Editing a nanobody against KhpA

The target is the RNA-binding protein KhpA from Acidobacteriota.

Target sequence: MKEAVELILKKLVREADAVDVREIERDRSTTVIEVRVAQTDVGKVIGRQGRTVKALRSLLHAAGQKHNRRYVLDIVEE

Starting nanobody, numbered sequentially along the chain: QVQLQESGGGLVQPGGSLRLSCAASGFNFEFFSMYWVRQAPEKGLEWVSTIYNFDGIVYYKESVKGRFTVSRDNAKNTLYLQMNSLKPEDAAQYYCATRRGFNTDVDSYYRGQGTQVTVSS

Backbone model:
């Protein structure tokens, strides 16, 4: 999952080399997809009216059903 | 700039309840995870709860699980902490917070001025 999210983000942001996506197991059924981007790129990850980040959530929801897990998107600003 | 203002603290007896509020502004509140942290006298900051964005998934410190409930109202940019069955050990200054940068230490989080919760018989 993180690889797909990382590829998408690298196409959207200005500082592609600053993109870091990690999978962190929060508990037995929940994985956090932590997204780190350059501070100036956070708006691109969210997108107009949140449309980009909502699309990422939809992707993670679909993947969660396939993998019998809950994926949670967590954006880190810096 | 990020602004957080906590309110709703006060004095209650053991077993009582309080509801804390956190008014947030200066960022896209809806899209970011939020935190409750607290500090008792002569102690460091202690993580209490995390509420993730969108899905409303919440994790609690074990000692408050089942007694505390976190919620958020994205239309009002407001985070809430409902505290039930309060114990003397819950007495603390309570803060809502956001992560700042890549540091996961709660001391590095941006937080408001806090609101005092006092529990006494």
């Amino acid at each position: 999952m993180k690889e797909a999210v990382e590829l998408i983000l690298k196409k959207l942001v200005r500082e592609a080399d600053a993109v870091d996506v990690r999978e962190i197991e929060r508990d037995r059924s929940t994985t956090v997809i932590e997204v780190r981007v350059a501070q100036t790129d956070v708006g691109k990850v969210i997108g107009r009216q949140g449309r980009t980040v909502k699309a990422l959530r939809s992707l993670l929801h679909a993947a969660g059903q396939k993998h019998n897990r809950r994926y949670v998107l967590d954006i880190v600003e810096e | 700039q990020v602004q957080l203002q906590e309110s709703g603290g006060g004095l209650v007896q053991p077993g009582g309840s309080l509801r804390l509020s956190c008014a947030a502004s200066g960022f896209n509140f809806e899209f970011f995870s939020m935190y409750w942290v607290r500090q008792a006298p002569e102690k460091g900051l202690e993580w209490v709860s995390t509420i993730y964005n969108f899905d409303g998934i919440v994790y609690y410190k074990e000692s408050v699980k089942g007694r505390f409930t976190v919620s958020r109202d994205n239309a009002k940019n407001t985070l809430y902490l409902q505290m039930n069955s309060l114990k003397p050990e819950d007495a603390a200054q309570y803060y809502c917070a956001t992560r700042r940068g890549f540091n996961t230490d709660v001391d590095s989080y941006y937080r408001g001025q806090g609101t005092q919760v006092t529990v006494s018989s």

All structures and binding effects described here are computed predictions, not measurements.

Round 1 makes N53A/T104Y/D107E, and one would expect this variant to bind far more tightly than the starting design. In CDR3, T104 had no lasting contact, whereas Y104 lies against target E34 and hydrogen-bonds to it. A53 gives up a hydrogen bond to the backbone of target L73, position 107 stays off the interface, and binder N28 eases away from target I46. The tyrosine's longer reach is a plausible source of the gain, though the edits are not tested separately. All three enter the working design.

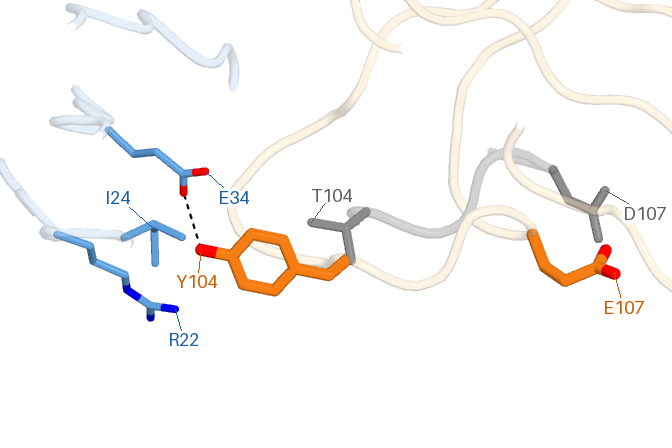
T104Y and D107E with target R22, I24 and E34, showing old side chains in gray, new ones in orange and target residues in blue. Here and below, any dashes link polar atoms that lie close in one sampled model; a bond that most other predictions lack is treated as absent in the text.

Round 2 tries I57R/F102Y: a much worse predicted binder than the working design. I57 rested on target R70 and V72, while the arginine loses V72 and brings a positive charge close to R70. F102 spread across target D20, R22, E34, V35, R36 and V76, but the tyrosine holds only R36. Binder D55 also loses its salt bridge to target R57. Repulsion and lost packing may both contribute, and neither edit is kept.

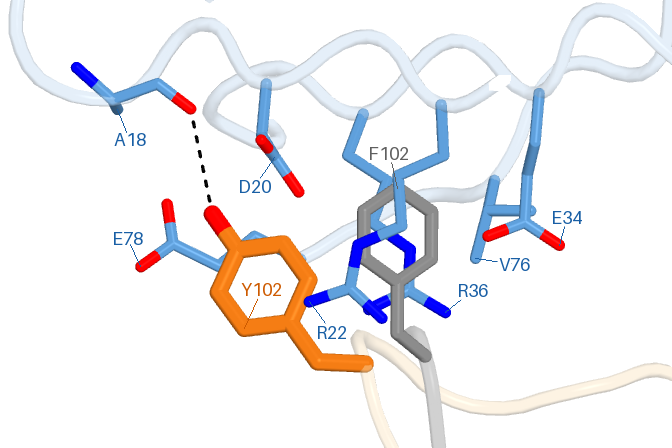
F102Y with target D20, R22, E34, R36 and V76.

After I57T/G101F in round 3, the binder is predicted to show a large loss in affinity. T57 hydrogen-bonds to target R70 but no longer reaches V72, and binder D55 switches its salt bridge from target R57 to R70. G101 made a backbone-to-backbone hydrogen bond with target E77, which phenylalanine exchanges for contact with E78. The new contacts seem poor substitutes for the old, and the pair is dropped.

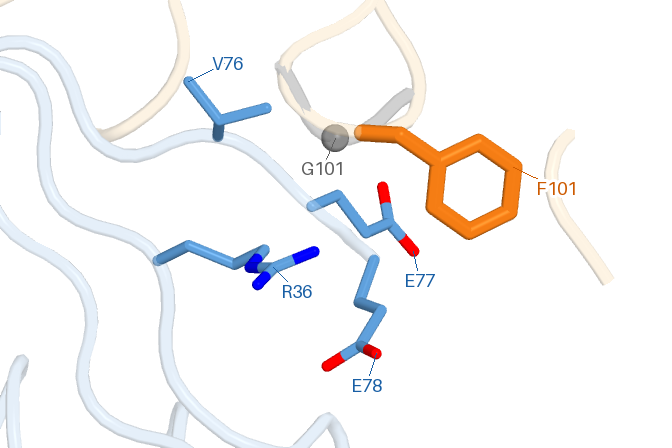
G101F with target R36, V76, E77 and E78.

For I57L/R99N in round 4, the computed change in binding is a large decrease. R99 formed salt bridges with target E34 and D74, and the short, neutral asparagine makes neither. Binder Y104 loses its hydrogen bond to target E34, and binder F102 loses some packing. L57 keeps target V72 but leaves R70. Removing the positive partner of two acidic residues is a likely cost, and the working design stands.

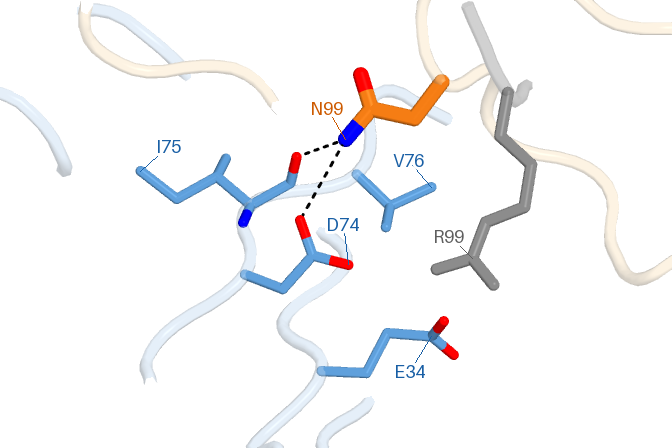
R99N with target E34, D74, I75 and V76.

Round 5 makes F31Y/D55E, which one would expect to bind more tightly than the working design. Y31 sits on target I46, G50 and V53 just as the phenylalanine did, and E55 retains the salt bridge to target R57. Each edit preserves the local chemistry, adding only a hydroxyl or a little reach, and the unchanged contacts do not explain the gain. Both are carried forward.

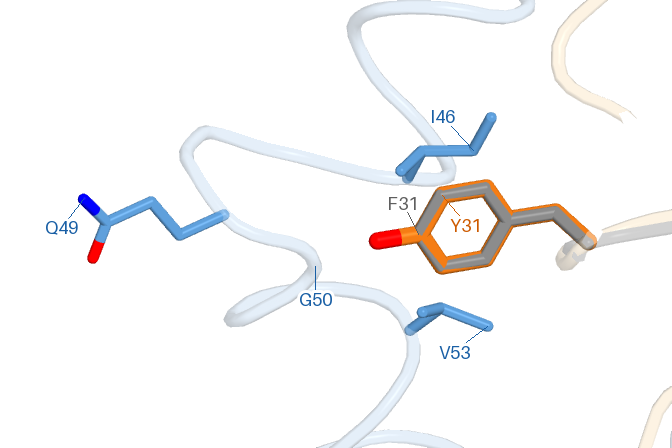
F31Y with target I46, Q49, G50 and V53.

Round 6 tries F54G/Y104T: a worse binder, by prediction. F54 covered target V53, R57, L73 and I75, a largely hydrophobic patch that glycine has no side chain to fill. T104 gives up the tyrosine's contacts with target E34. The salt bridges from binder E55 to target R57 and from binder R99 to target D74 also disappear. Either missing ring could account for the loss, and both rings stay in the working design.

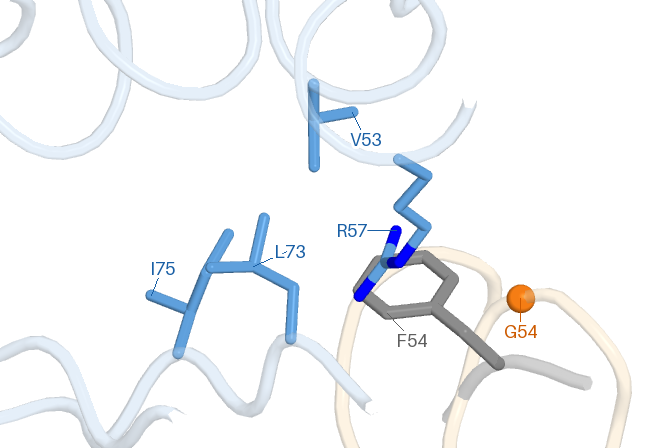
F54G with target V53, R57, L73 and I75.

After N28L/F102D in round 7, the binder shows a modelled gain in affinity. Position 28 only grazes target I46, before and after. D102 trades the phenylalanine's broad packing for a salt bridge to target R22, while binder G101 and Y104 gain hydrogen bonds to target R36 and R22, respectively. These polar links may suit this charged surface well enough to outweigh two like-charge pairings, binder D102 near target D20 and binder R99 near target R36. Both edits join the working design.

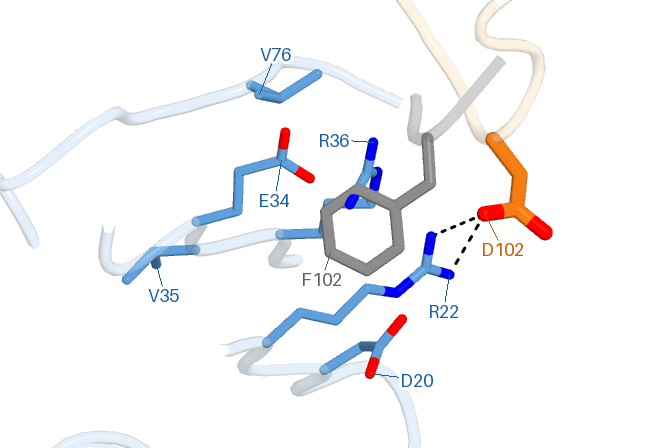
F102D with target D20, R22, E34, V35, R36 and V76.

For L28V/F54Y in round 8, predicted binding decreases sharply. V28 loses a marginal contact with target I46. Y54 still leans on target R57 but leaves V53 and L73, and binder I57 comes off target V72. The added hydroxyl may fit poorly on this nonpolar patch, though the contacts do not explain why this pair costs more than the earlier one that removed the ring. Both edits are set aside.

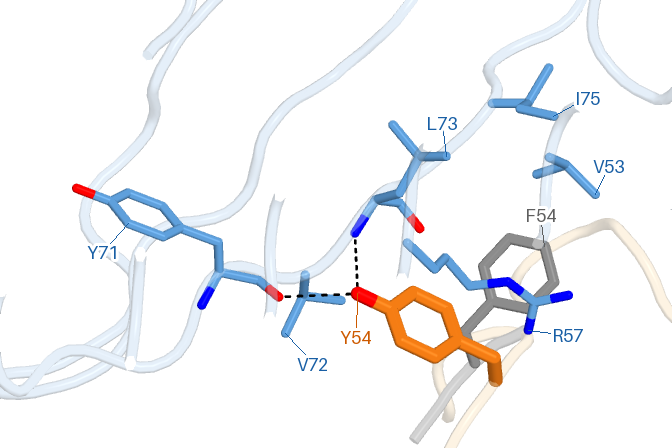
F54Y with target V53, R57, V72, L73 and I75.

Round 9 makes S33R/E55A/Y104N, and one would expect much weaker binding. Where S33 hydrogen-bonded to target D74, arginine forms salt bridges with both D74 and E34, but binder R99 loses its own bridge to D74, perhaps through competition. A55 cannot pair with target R57, and N104 loses the tyrosine's hold on target R22, I24 and E34. New salt bridges, here and elsewhere, apparently fail to compensate, so none of the edits is kept.

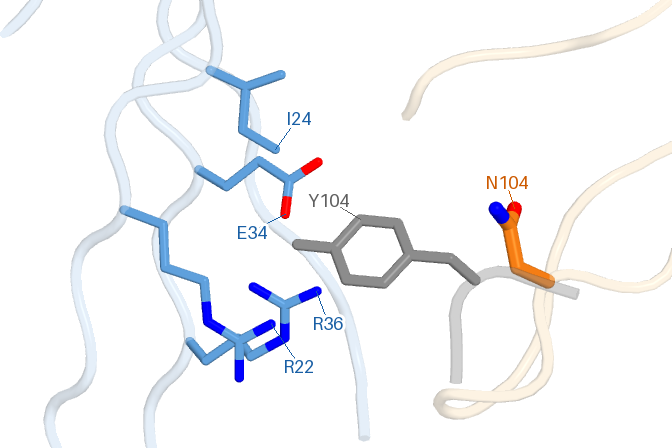
Y104N with target R22, I24, E34 and R36.

Round 10 tries R100L/D102E: a far worse binder in the model. R100 only skimmed target Q39, V76, E77 and E78, and leucine just brushes E77. E102 keeps the salt bridge to target R22, remains near D20 and adds packing on R36. These contacts offer little explanation, although removing a positive charge near the target's acidic tail could matter. The working design is unchanged.

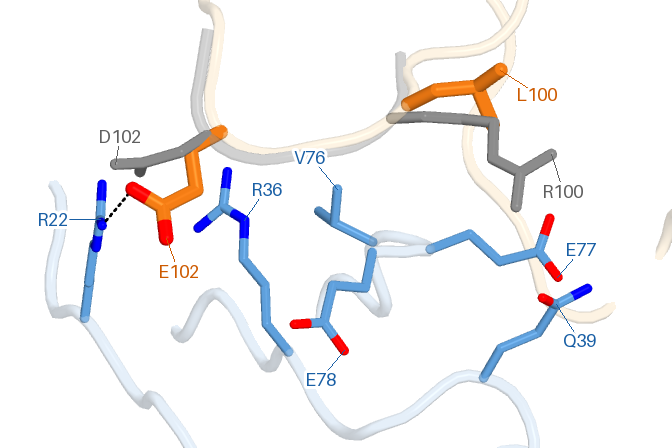
D102E and R100L with target R22, R36, Q39, V76, E77 and E78.

After Y35F/Y59R/R99Y in round 11, a large loss in affinity is predicted. The variant cannot be placed reliably on the target, so only the old contacts offer clues. Y35 lightly touched target D74, Y59 lay on target R26 and D27, and R99 paired with target E34 and D74. The edits would put a positive charge near target R26 and remove one from the acidic pair, both plausibly costly. All three are discarded.

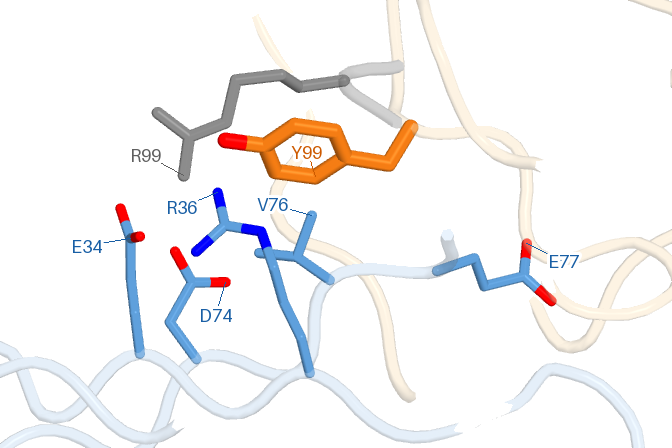
R99Y, with the variant laid onto the earlier design's pose, beside target E34, R36, D74, V76 and E77.

For Y52R/I57P/D102F in round 12, computed binding falls steeply, and the bound arrangement is too uncertain to read. Y52 had hydrogen-bonded to target R26 and covered V32, V72 and D74, so an arginine there might repel R26 and cover the valines poorly. Proline may distort CDR2, and F102 cannot form the salt bridge to target R22. The effects cannot be separated, and the edits are left behind.

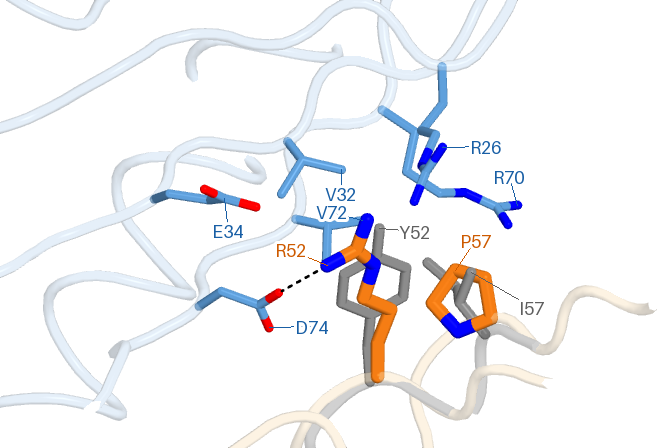
Y52R and I57P with target R26, V32, E34, R70, V72 and D74.

Round 13 makes Y52E/F54T, a variant one would expect to bind far more weakly. No trustworthy complex emerges here either. The edits remove two CDR2 rings that covered hydrophobic target residues, Y52 on V32 and V72, and F54 on V53 and L73. Smaller polar side chains probably cannot replace them, and the glutamate could also repel target D74. Neither edit goes forward.

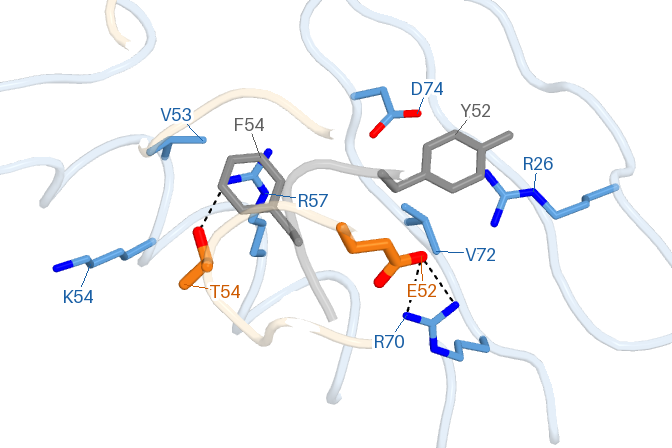
Y52E and F54T with target R26, V53, R57, V72 and D74.

Round 14 tries G101A/Y104L: a much poorer predicted binder. A101 keeps the backbone hydrogen bond with target E77 and touches E78, but loses the bond to R36. L104 retains none of the tyrosine's contacts with target R22, I24 and E34, and binder R99 loses its bridge to target D74. Hydrophobic bulk alone seems insufficient at 104, though the alanine may share the blame. The working design stands.

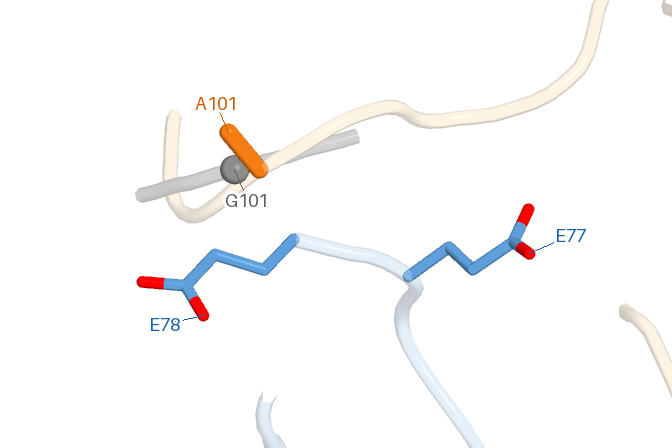
G101A with target E77 and E78.

After Y31V/T50W in round 15, the binder is expected to suffer a large loss in affinity. V31 still meets target I46 and V53 but misses G50. W50 presses on target R26, which the threonine hardly reached, while binder I57 and Y59 lose their packing on target V72 and D27, respectively. The bulky tryptophan may be displacing its neighbours. Despite some new contacts elsewhere, the pair is dropped.

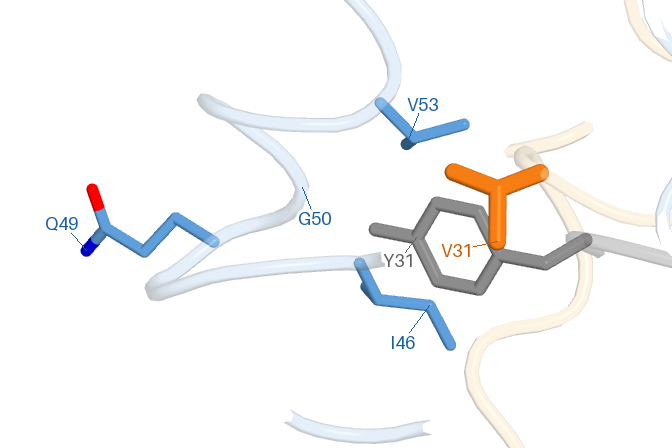
Y31V with target I46, Q49, G50 and V53.

For Y31S/Y59K/Y104R in round 16, the predicted change is a large decrease in binding, with no dependable placement on the target. The tyrosines occupied separate patches, Y31 around target I46, Y59 at target R26 and D27, and Y104 at target R22, I24 and E34. Losing those rings while adding positive charges near target arginines is a reasonable explanation. None of the edits is retained.

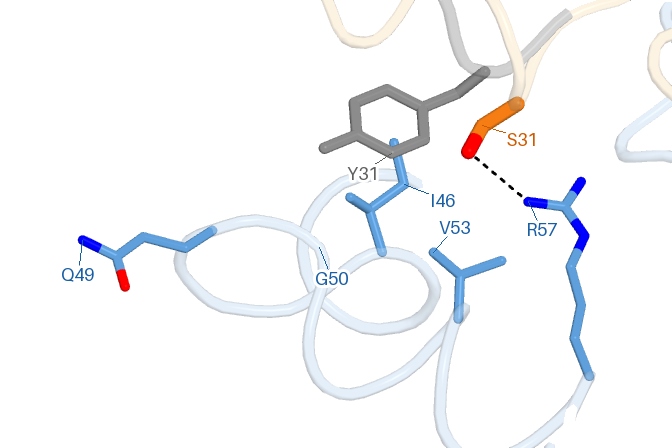
Y31S with target I46, Q49, G50, V53 and R57.

Round 17 makes L28P/V58T/Y104T, which one would expect to bind more weakly than the working design. Position 28 still only brushes target I46, and position 58 remains off the interface. T104 loses the tyrosine's contacts with target R22, I24 and E34, and binder D102 loses its salt bridge to R22. This points to position 104 without isolating it, and the edits are not adopted.

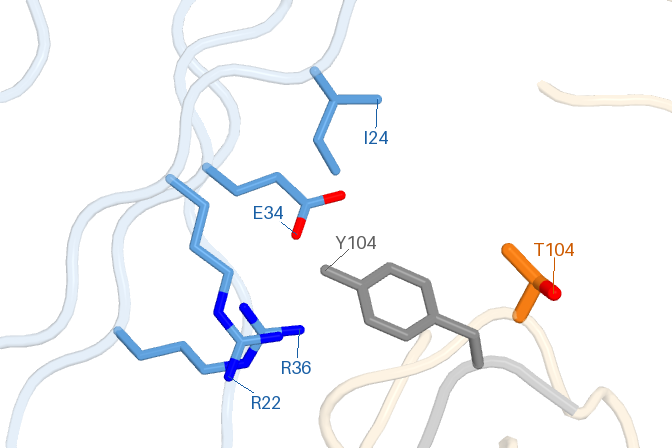
Y104T with target R22, I24, E34 and R36.

The best design overall is the one reached in round 7. It carries N28L/F31Y/N53A/D55E/F102D/T104Y/D107E, has a confidently modelled interface and is predicted to bind far better than the start.

Final sequence: QVQLQESGGGLVQPGGSLRLSCAASGFLFEYFSMYWVRQAPEKGLEWVSTIYAFEGIVYYKESVKGRFTVSRDNAKNTLYLQMNSLKPEDAAQYYCATRRGDNYDVESYYRGQGTQVTVSS

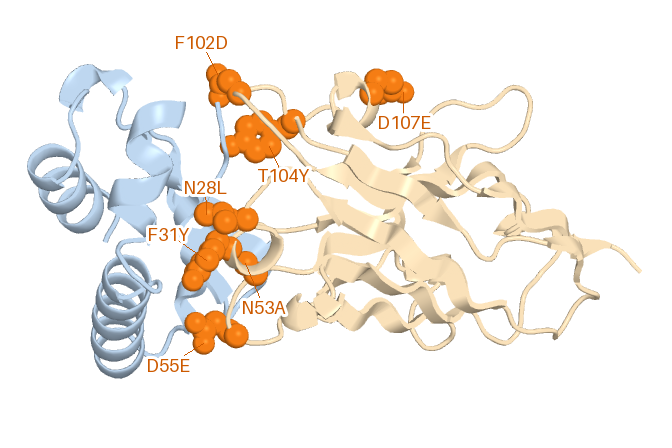
The whole final complex, with the target in pale blue, the binder in pale orange and side chains that differ from the start as orange spheres.

Because every round combines edits, the preferences at single positions are inferences. On the target's hydrophobic patches, the predictions favor aromatic and nonpolar binder residues: Y31 on target I46, G50 and V53, F32 on target I75, Y52 on target V32 and V72, F54 on target V53 and L73, and I57 on target V72 and R70. Alongside them, they favor an acid at binder position 55 for target R57, and binder Y59 against target R26 and D27.

On the charged strands, the predictions favor matched polar partners. Binder R99 pairs with target E34 and D74, binder S33 hydrogen-bonds to D74, and binder D102 pairs with target R22. Glycine at binder position 101 offers its backbone to target R36 and E77, while tyrosine at 104 supplies both packing and hydrogen bonds around target R22, I24 and E34.

The predictions argue against swapping the binder's tyrosines at 31, 52, 59 and 104 or its F54 for nonaromatic residues, neutralizing its R99, or placing positive charges beside target arginines. Even conservative binder edits such as F54Y, I57L, G101A and D102E appear in variants with much weaker predicted binding, so similar chemistry is no guarantee of a similar fit.